Scientist: The target is the Burkholderiales protein-export chaperone SecB: MTIFSRALKPLTAVAFFGILLSSASCAADSTPKPVFEIQRVYLKELELKEPNSPAIFLETEQPKISVTASVESSPISADIYEVVVGIVVTGRIKNKVAFTVSAKEAGIFHIKDVPAIQMHTLHGVGCPNIIYPYLRANIADAITRAGFPPVHLAEINWETYYEQEKKRKK

The starting design is a 77-residue minibinder: SFRVTLTVTEDADGRLTPTGRADGDMAAIFALIEVIAALAALLADSGRMTEADQEAIRYRMRKLFGEDNFEFRFRRQ

Structure prediction before any mutation:
């Protein structure tokens, strides 16, 4: 046994415990197994406006940044969902709009046999956590290409966003 | 029991695209989501994935899932 591989000893011990757990599980476990699969992440919308260029580049102040966010989910087909995270970033110098970036990033997910409570958490928190970093990178790139200093959007606590959205919609 | 797979594909332009699957229980699903979210800065960068990056991913997956419950693959097109 020890001659075959280092992994064989741990596998043998795990298999012994696994056999015991499997026997108990087989006797009691009839619940469907949940599935979660990421199939695609893609940029769905990107709009950049610079309404006060080129004159805005004469200003020496840095833009003041404001950000709004959105999350939407929709079924595509059986057990397949699209989750869309949207961000609008507005940069202002002395009350003039330097730029507006409006962008949406989408993810396509296969989600099956997940309890309803956890289904809401996946759509409102889990999937946005996967999608947002791609959206953040696309927005930062757009702002830089527009001729402005890099804007590093903060981390978003999607659980907090989800709870606040539930309160707003009541 | 559960099983987790994660594949990161690098295209000719250097873009990194994750595909991944977790089945078996909800704890594995949430742990996979955490792995992908933590890797998202690397996956969103235009830089190429190094062997060190791959080893860091495998290390994190080993800590979360155990040695025998995950598979990580990297593919370069």
């Amino acid at each position: 046994m020890t001659i075959f591989s280092r992994a064989l000893k741990p596998l043998t011990a795990v298999a012994f415990f696994g056999i015991l757990l499997s026997s108990a599980s087989c006797a009691a476990d009839s619940t469907p197994k949940p599935v979660f699969e990421i199939q695609r992440v893609y940029l769905k919308e990107l709009e950049l406006k610079e309404p006060n260029s080129p004159a805005i580049f004469l200003e020496t102040e840095q833009p003041k940044i404001s950000v709004t966010a959105s999350v939407e989910s929709s079924p595509i087909s059986a057990d397949i969902y699209e989750v869309v995270v949207g961000i609008v970033v507005t940069g202002r110098i002395k009350n003039k709009v330097a730029f507006t970036v409006s962008a949406k990033e989408a993810g396509i997910f296969h989600i099956k046999d997940v309890p309803a409570i956890q289904m809401h958490t996946l759509h409102g928190v889990g999937c946005p956590n996967i999608i947002y970093p791609y959206l953040r990178a696309n927005i930062a790139d757009a702002i830089t290409r527009a001729g402005f200093p890099p804007v590093h959007l903060a981390e978003i606590n999607w659980e907090t966003y989800y709870e606040q959205e539930k309160k707003r919609k009541k | 029991s559960f099983r987790v797979t994660l594949t990161v594909t690098e295209d000719a332009d250097g873009r990194l695209t994750p595909t991944g699957r977790a089945d078996g229980d909800m704890a594995a699903i949430f742990a996979l989501i955490e792995v992908i979210a933590a890797l998202a800065a690397l996956l969103a960068d235009s830089g190429r994935m190094t062997e060190a990056d791959q080893e860091a991913i495998r290390y994190r997956m080993r800590k979360l899932f155990g040695e025998d419950n995950f598979e990580f693959r990297f593919r370069r097109q």

How does it sit?

Colleague: The structures are modeled, so every binding effect is a prediction too. The binder's second strand runs alongside the target, with G20, A22 and the adjoining loop's G24 making backbone hydrogen bonds to target I38, F36 and P34. Binder R21 forms a salt bridge with target E37. The binder's first helix, from M26 to A44, lies against a largely hydrophobic surface including target F36, L122, I130 and Y134.

Scientist: Each round builds on the best design so far, the reference. Does A22L make a stronger or weaker binder?

Colleague: Far weaker, in the prediction. The strand's backbone hydrogen bond to target F36 disappears, leucine only grazes target P34, and binder D23 and I29 lose target V35. The extra bulk probably disturbs the strand pairing.

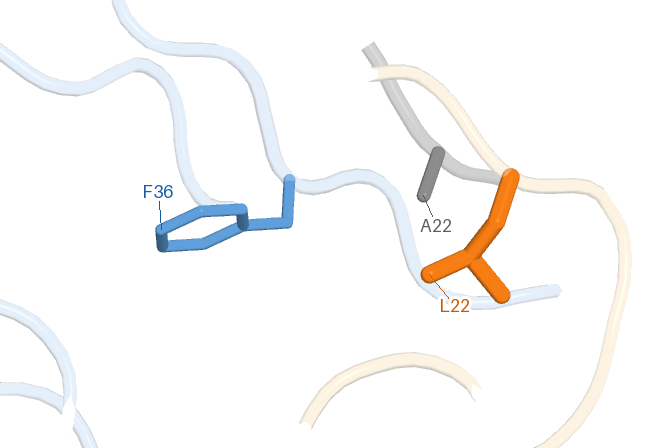
A22L beside target F36, with the old side chain gray, the new one orange and target residues blue. Throughout, dashed lines are the polar contacts of just the one model drawn; the text follows the consensus of the predictions, so the two can differ.

Scientist: Would swapping the reference for R21T improve our hit?

Colleague: No, it's a predicted setback. Threonine still touches target E37, but the salt bridge goes and the binder shifts. A short, branched side chain may be a poor replacement for arginine's long reach.

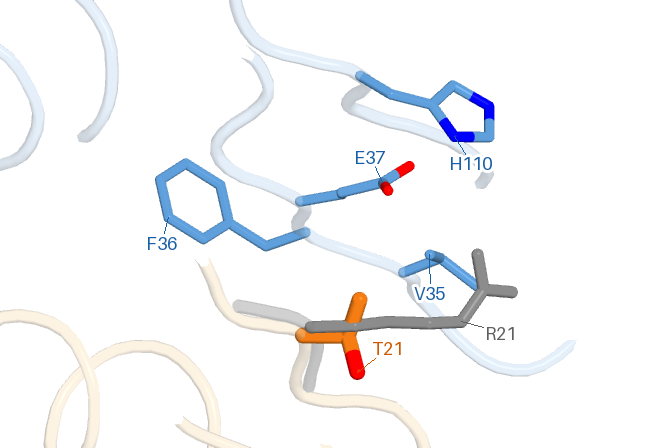
R21T with target V35, F36, E37 and H110.

Scientist: Do T5S and V35I together cost us any binding?

Colleague: No, predicted binding holds. The pose moves, but neither binder position, on the first strand and first helix respectively, has steady target contact before or after.

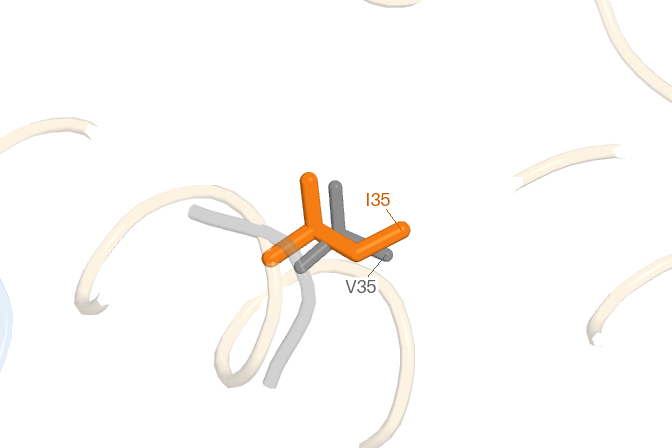
V35I, with the old binder overlaid on the new pose and no target residue close enough to draw.

Scientist: What's the outcome of M26K with F30A?

Colleague: A large predicted reduction, with no reliable pose. In the reference helix, M26 rests against target P34, V114 and Q118, and F30 against target L122. Adding charge and removing an aromatic ring plausibly spoils that hydrophobic fit, though I can't separate the two effects.

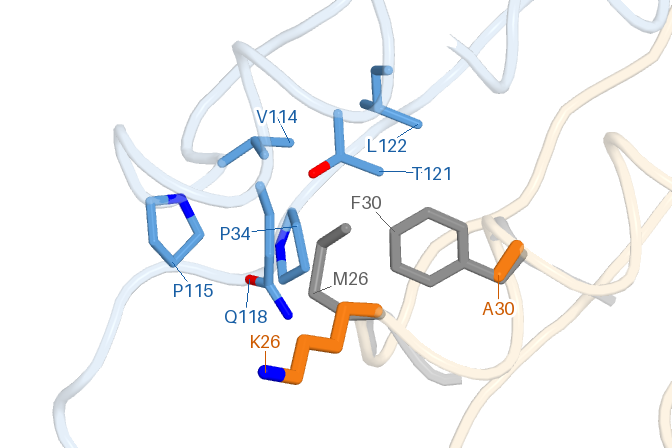
M26K and F30A overlaid on the earlier pose, with target P34, V114, P115, Q118, T121 and L122.

Scientist: Evaluate L16I with I33W: better, worse or equivalent?

Colleague: Much worse, as modeled. Binder strand position 16 skims target Y134 either way. In the helix, tryptophan keeps target G126 and I130 but trades F36 for F17, while the pose shifts and binder F30 picks up target L21. The ring may be too large, but this pair alone can't establish that.

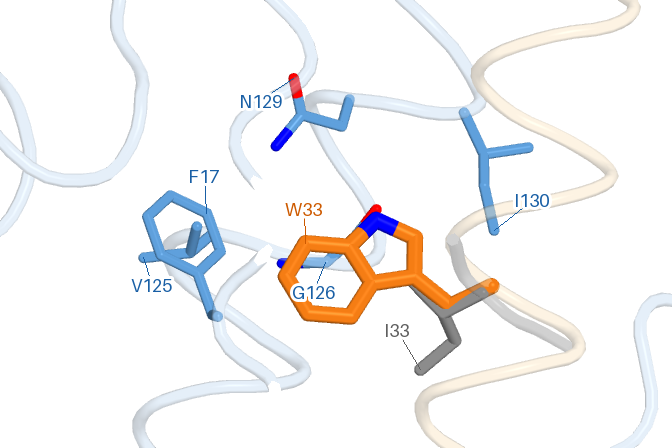
I33W with target F17, V125, G126, N129 and I130, the old binder overlaid on the new pose.

Scientist: And L16I alone, stronger or weaker?

Colleague: Neither; the prediction is comparable. The pose shifts, but contact with target Y134 remains marginal. That points to I33W as the previous round's problem, with isoleucine apparently fitting better against target F36, G126 and I130.

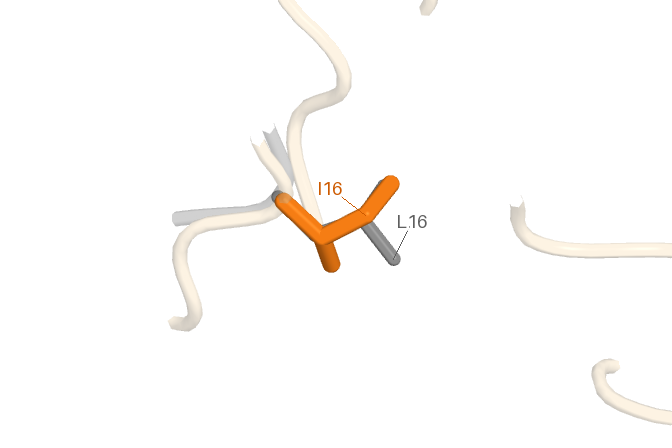
L16I, with the old binder overlaid on the new pose and no target residue near enough to show.

Scientist: Would the D23V variant improve on the reference?

Colleague: Yes, a predicted improvement, and it becomes the reference. Both side chains lie against target V35. The pose adjusts, binder T17 replaces P18 against target Y134, and binder A27 reaches target L21. Aspartate generally suits strands poorly, so valine may steady this paired strand while covering V35 better.

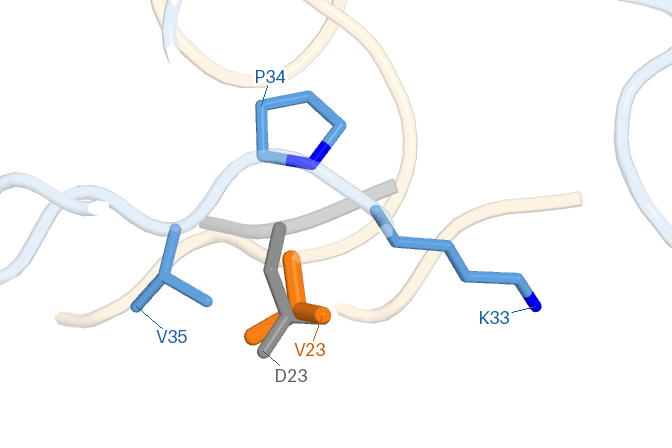
D23V with target K33, P34 and V35, the old binder overlaid on the new pose.

Scientist: Does A22I with E34R cost us anything?

Colleague: Yes, predicted binding falls. Isoleucine keeps the backbone bond to target F36 and adds side-chain contact, while helix position 34 has no steady contact either way. The shifted pose brings binder R3 near target K33, both positive, and takes binder I29 off target V35, among other exchanges. Crowding or repulsion could contribute, but neither substitution is isolated.

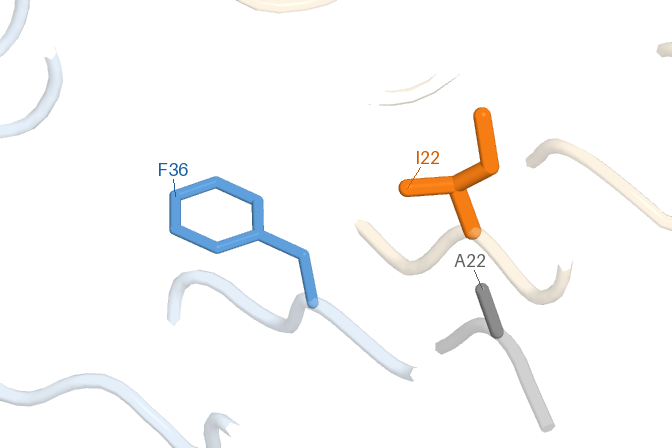
A22I beside target F36.

Scientist: What's the binding outcome of R48F?

Colleague: No meaningful shift is expected. Neither arginine nor phenylalanine at this binder loop position engages the target steadily.

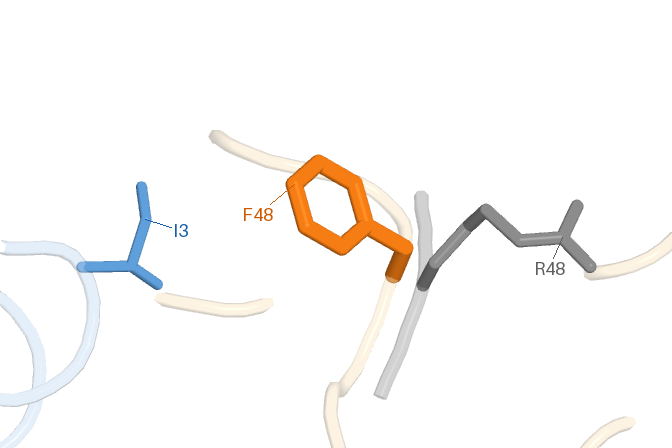
R48F with target I3.

Scientist: Evaluate R21M with R48E.

Colleague: Equivalent, by prediction. Methionine stays against target E37 without a salt bridge, and position 48 remains unengaged. As the pose moves, binder A44 gains target Y134, while binder T17 and A27 lose their contacts. Compared with R21T, this suggests length may matter more than charge at 21, although the accompanying substitutions cloud the comparison.

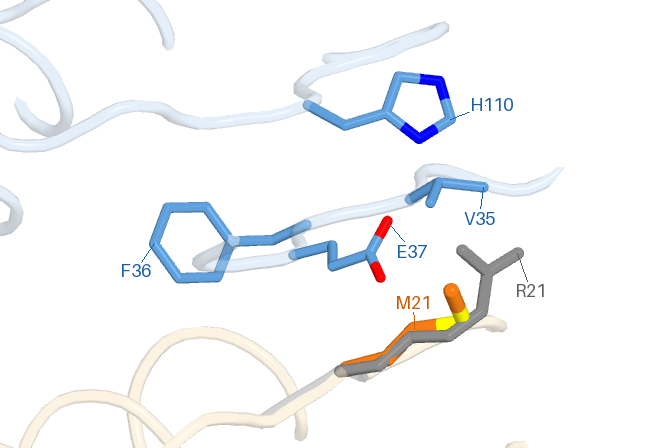
R21M with target V35, F36, E37 and H110.

Scientist: Would V23E with M49V be stronger or weaker?

Colleague: Neither, as modeled. Glutamate keeps the contact with target V35, and binder loop position 49 has no steady partner before or after. Binder P18 regains target Y134, and A27 loses target L21. So D23V's benefit probably isn't just charge removal: glutamate is longer than aspartate and sits more readily in strands.

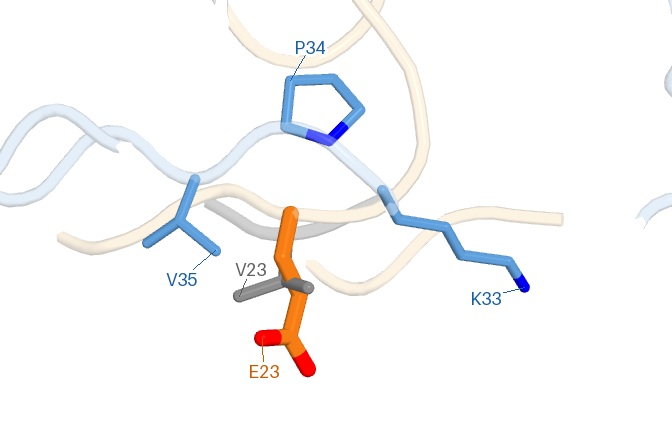
V23E with target K33, P34 and V35.

Scientist: Would swapping in R48W improve our hit?

Colleague: No, it's predicted to be a lateral change. Like the arginine it replaces, even tryptophan finds no lasting target contact from this loop.

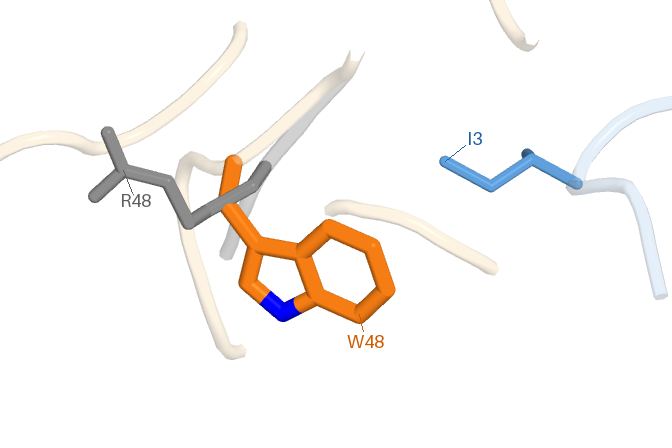
R48W with target I3.

Scientist: Do L16A and A40L cost us any binding?

Colleague: No, predicted binding improves, and this becomes the reference, retaining V23. Position 16 has no steady contact before or after. On the binder helix, A40 touches target P133 and Y134; leucine keeps both and adds I130. The pose shifts, and binder T17, A27 and A37 lose packing contacts. Better filling of that hydrophobic patch is a plausible explanation, but A40L isn't tested alone.

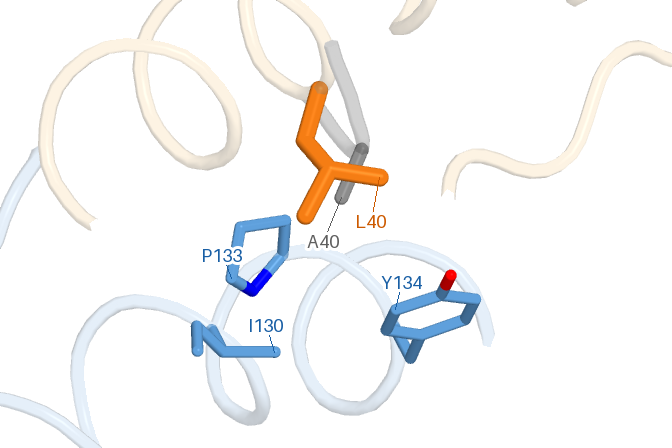
A40L with target I130, P133 and Y134.

Scientist: What's the outcome of P18V?

Colleague: No meaningful predicted shift. Proline only brushes target Y134, whereas valine hydrogen-bonds to it through the binder strand's backbone. Binder I36 loses target I38, which may offset that gain.

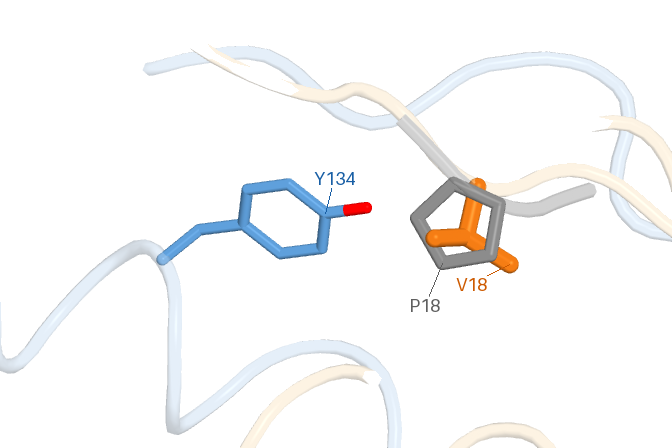
P18V beside target Y134.

Scientist: Evaluate L32Y with A37S.

Colleague: A far worse binder is predicted. Both sit in the binder's first helix. Position 32 goes from no steady contact to lying against target F36, and 37 from grazing target N129 to packing against it and hydrogen-bonding to its backbone. The pose shifts and other contacts appear, but binder L40 loses target Y134. The new contacts may come at the expense of the helix's seating.

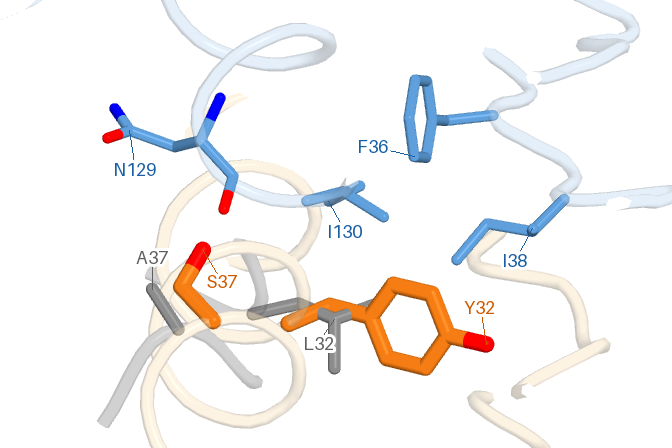
L32Y and A37S with target F36, I38, N129 and I130.

Scientist: Is A37S with A41N stronger or weaker?

Colleague: Neither; predicted binding is comparable. Serine, like alanine, only grazes target N129. Helix position 41, previously unengaged, hydrogen-bonds to target R136, and binder S1 to target K33 in the shifted pose. Those bonds bring no net benefit, perhaps because water competes for them. Serine's tolerance here makes L32Y the likelier culprit in the previous round.

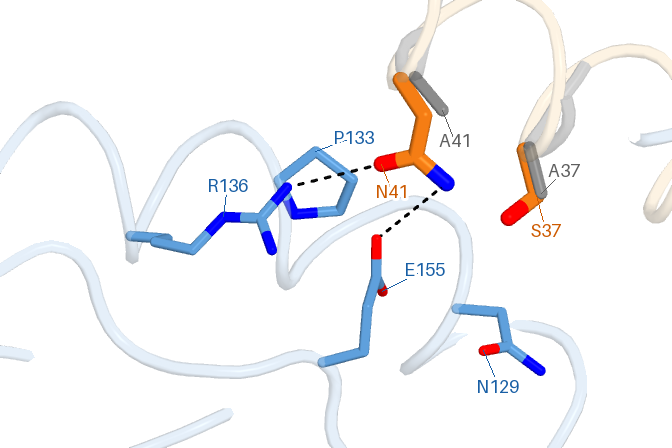
A37S and A41N with target N129, P133, R136 and E155, the old binder overlaid on the new pose.

Scientist: Which design is best overall?

Colleague: The one carrying L16A, D23V and A40L, with a confidently modeled interface and far better predicted binding than the start: SFRVTLTVTEDADGRATPTGRAVGDMAAIFALIEVIAALLALLADSGRMTEADQEAIRYRMRKLFGEDNFEFRFRRQ

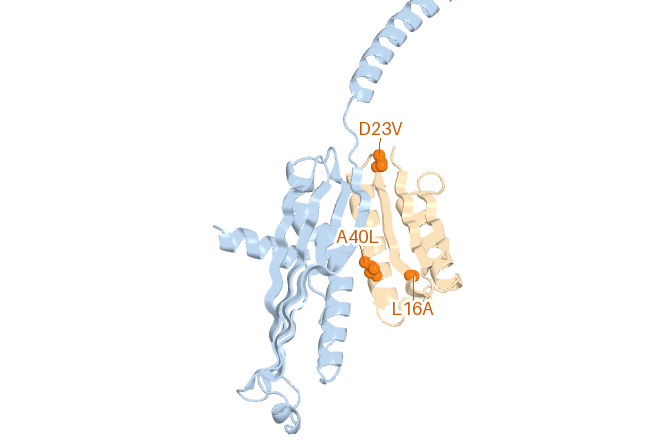
The final complex, with the target pale blue, the binder pale orange and side chains differing from the start as orange spheres.

Scientist: So what does this target want from a binder?

Colleague: The predictions favor backbone pairing from binder G20, A22 and G24 to target I38, F36 and P34. Keep 22 small, use a long side chain at 21 against target E37, and prefer valine or perhaps glutamate to aspartate at 23, against target V35.

They also favor a well-fitted hydrophobic helix face. Binder M26 and F30 cover the target around V114, Q118 and L122; I29 and I33 meet target F36; I36 meets target I38; and L40 spans target I130, P133 and Y134.

Avoid leucine at 22, threonine at 21, M26K combined with F30A, and probably large aromatics at 32 or 33. Substitutions at binder loop position 48 and extra peripheral hydrogen bonds offer little predicted gain.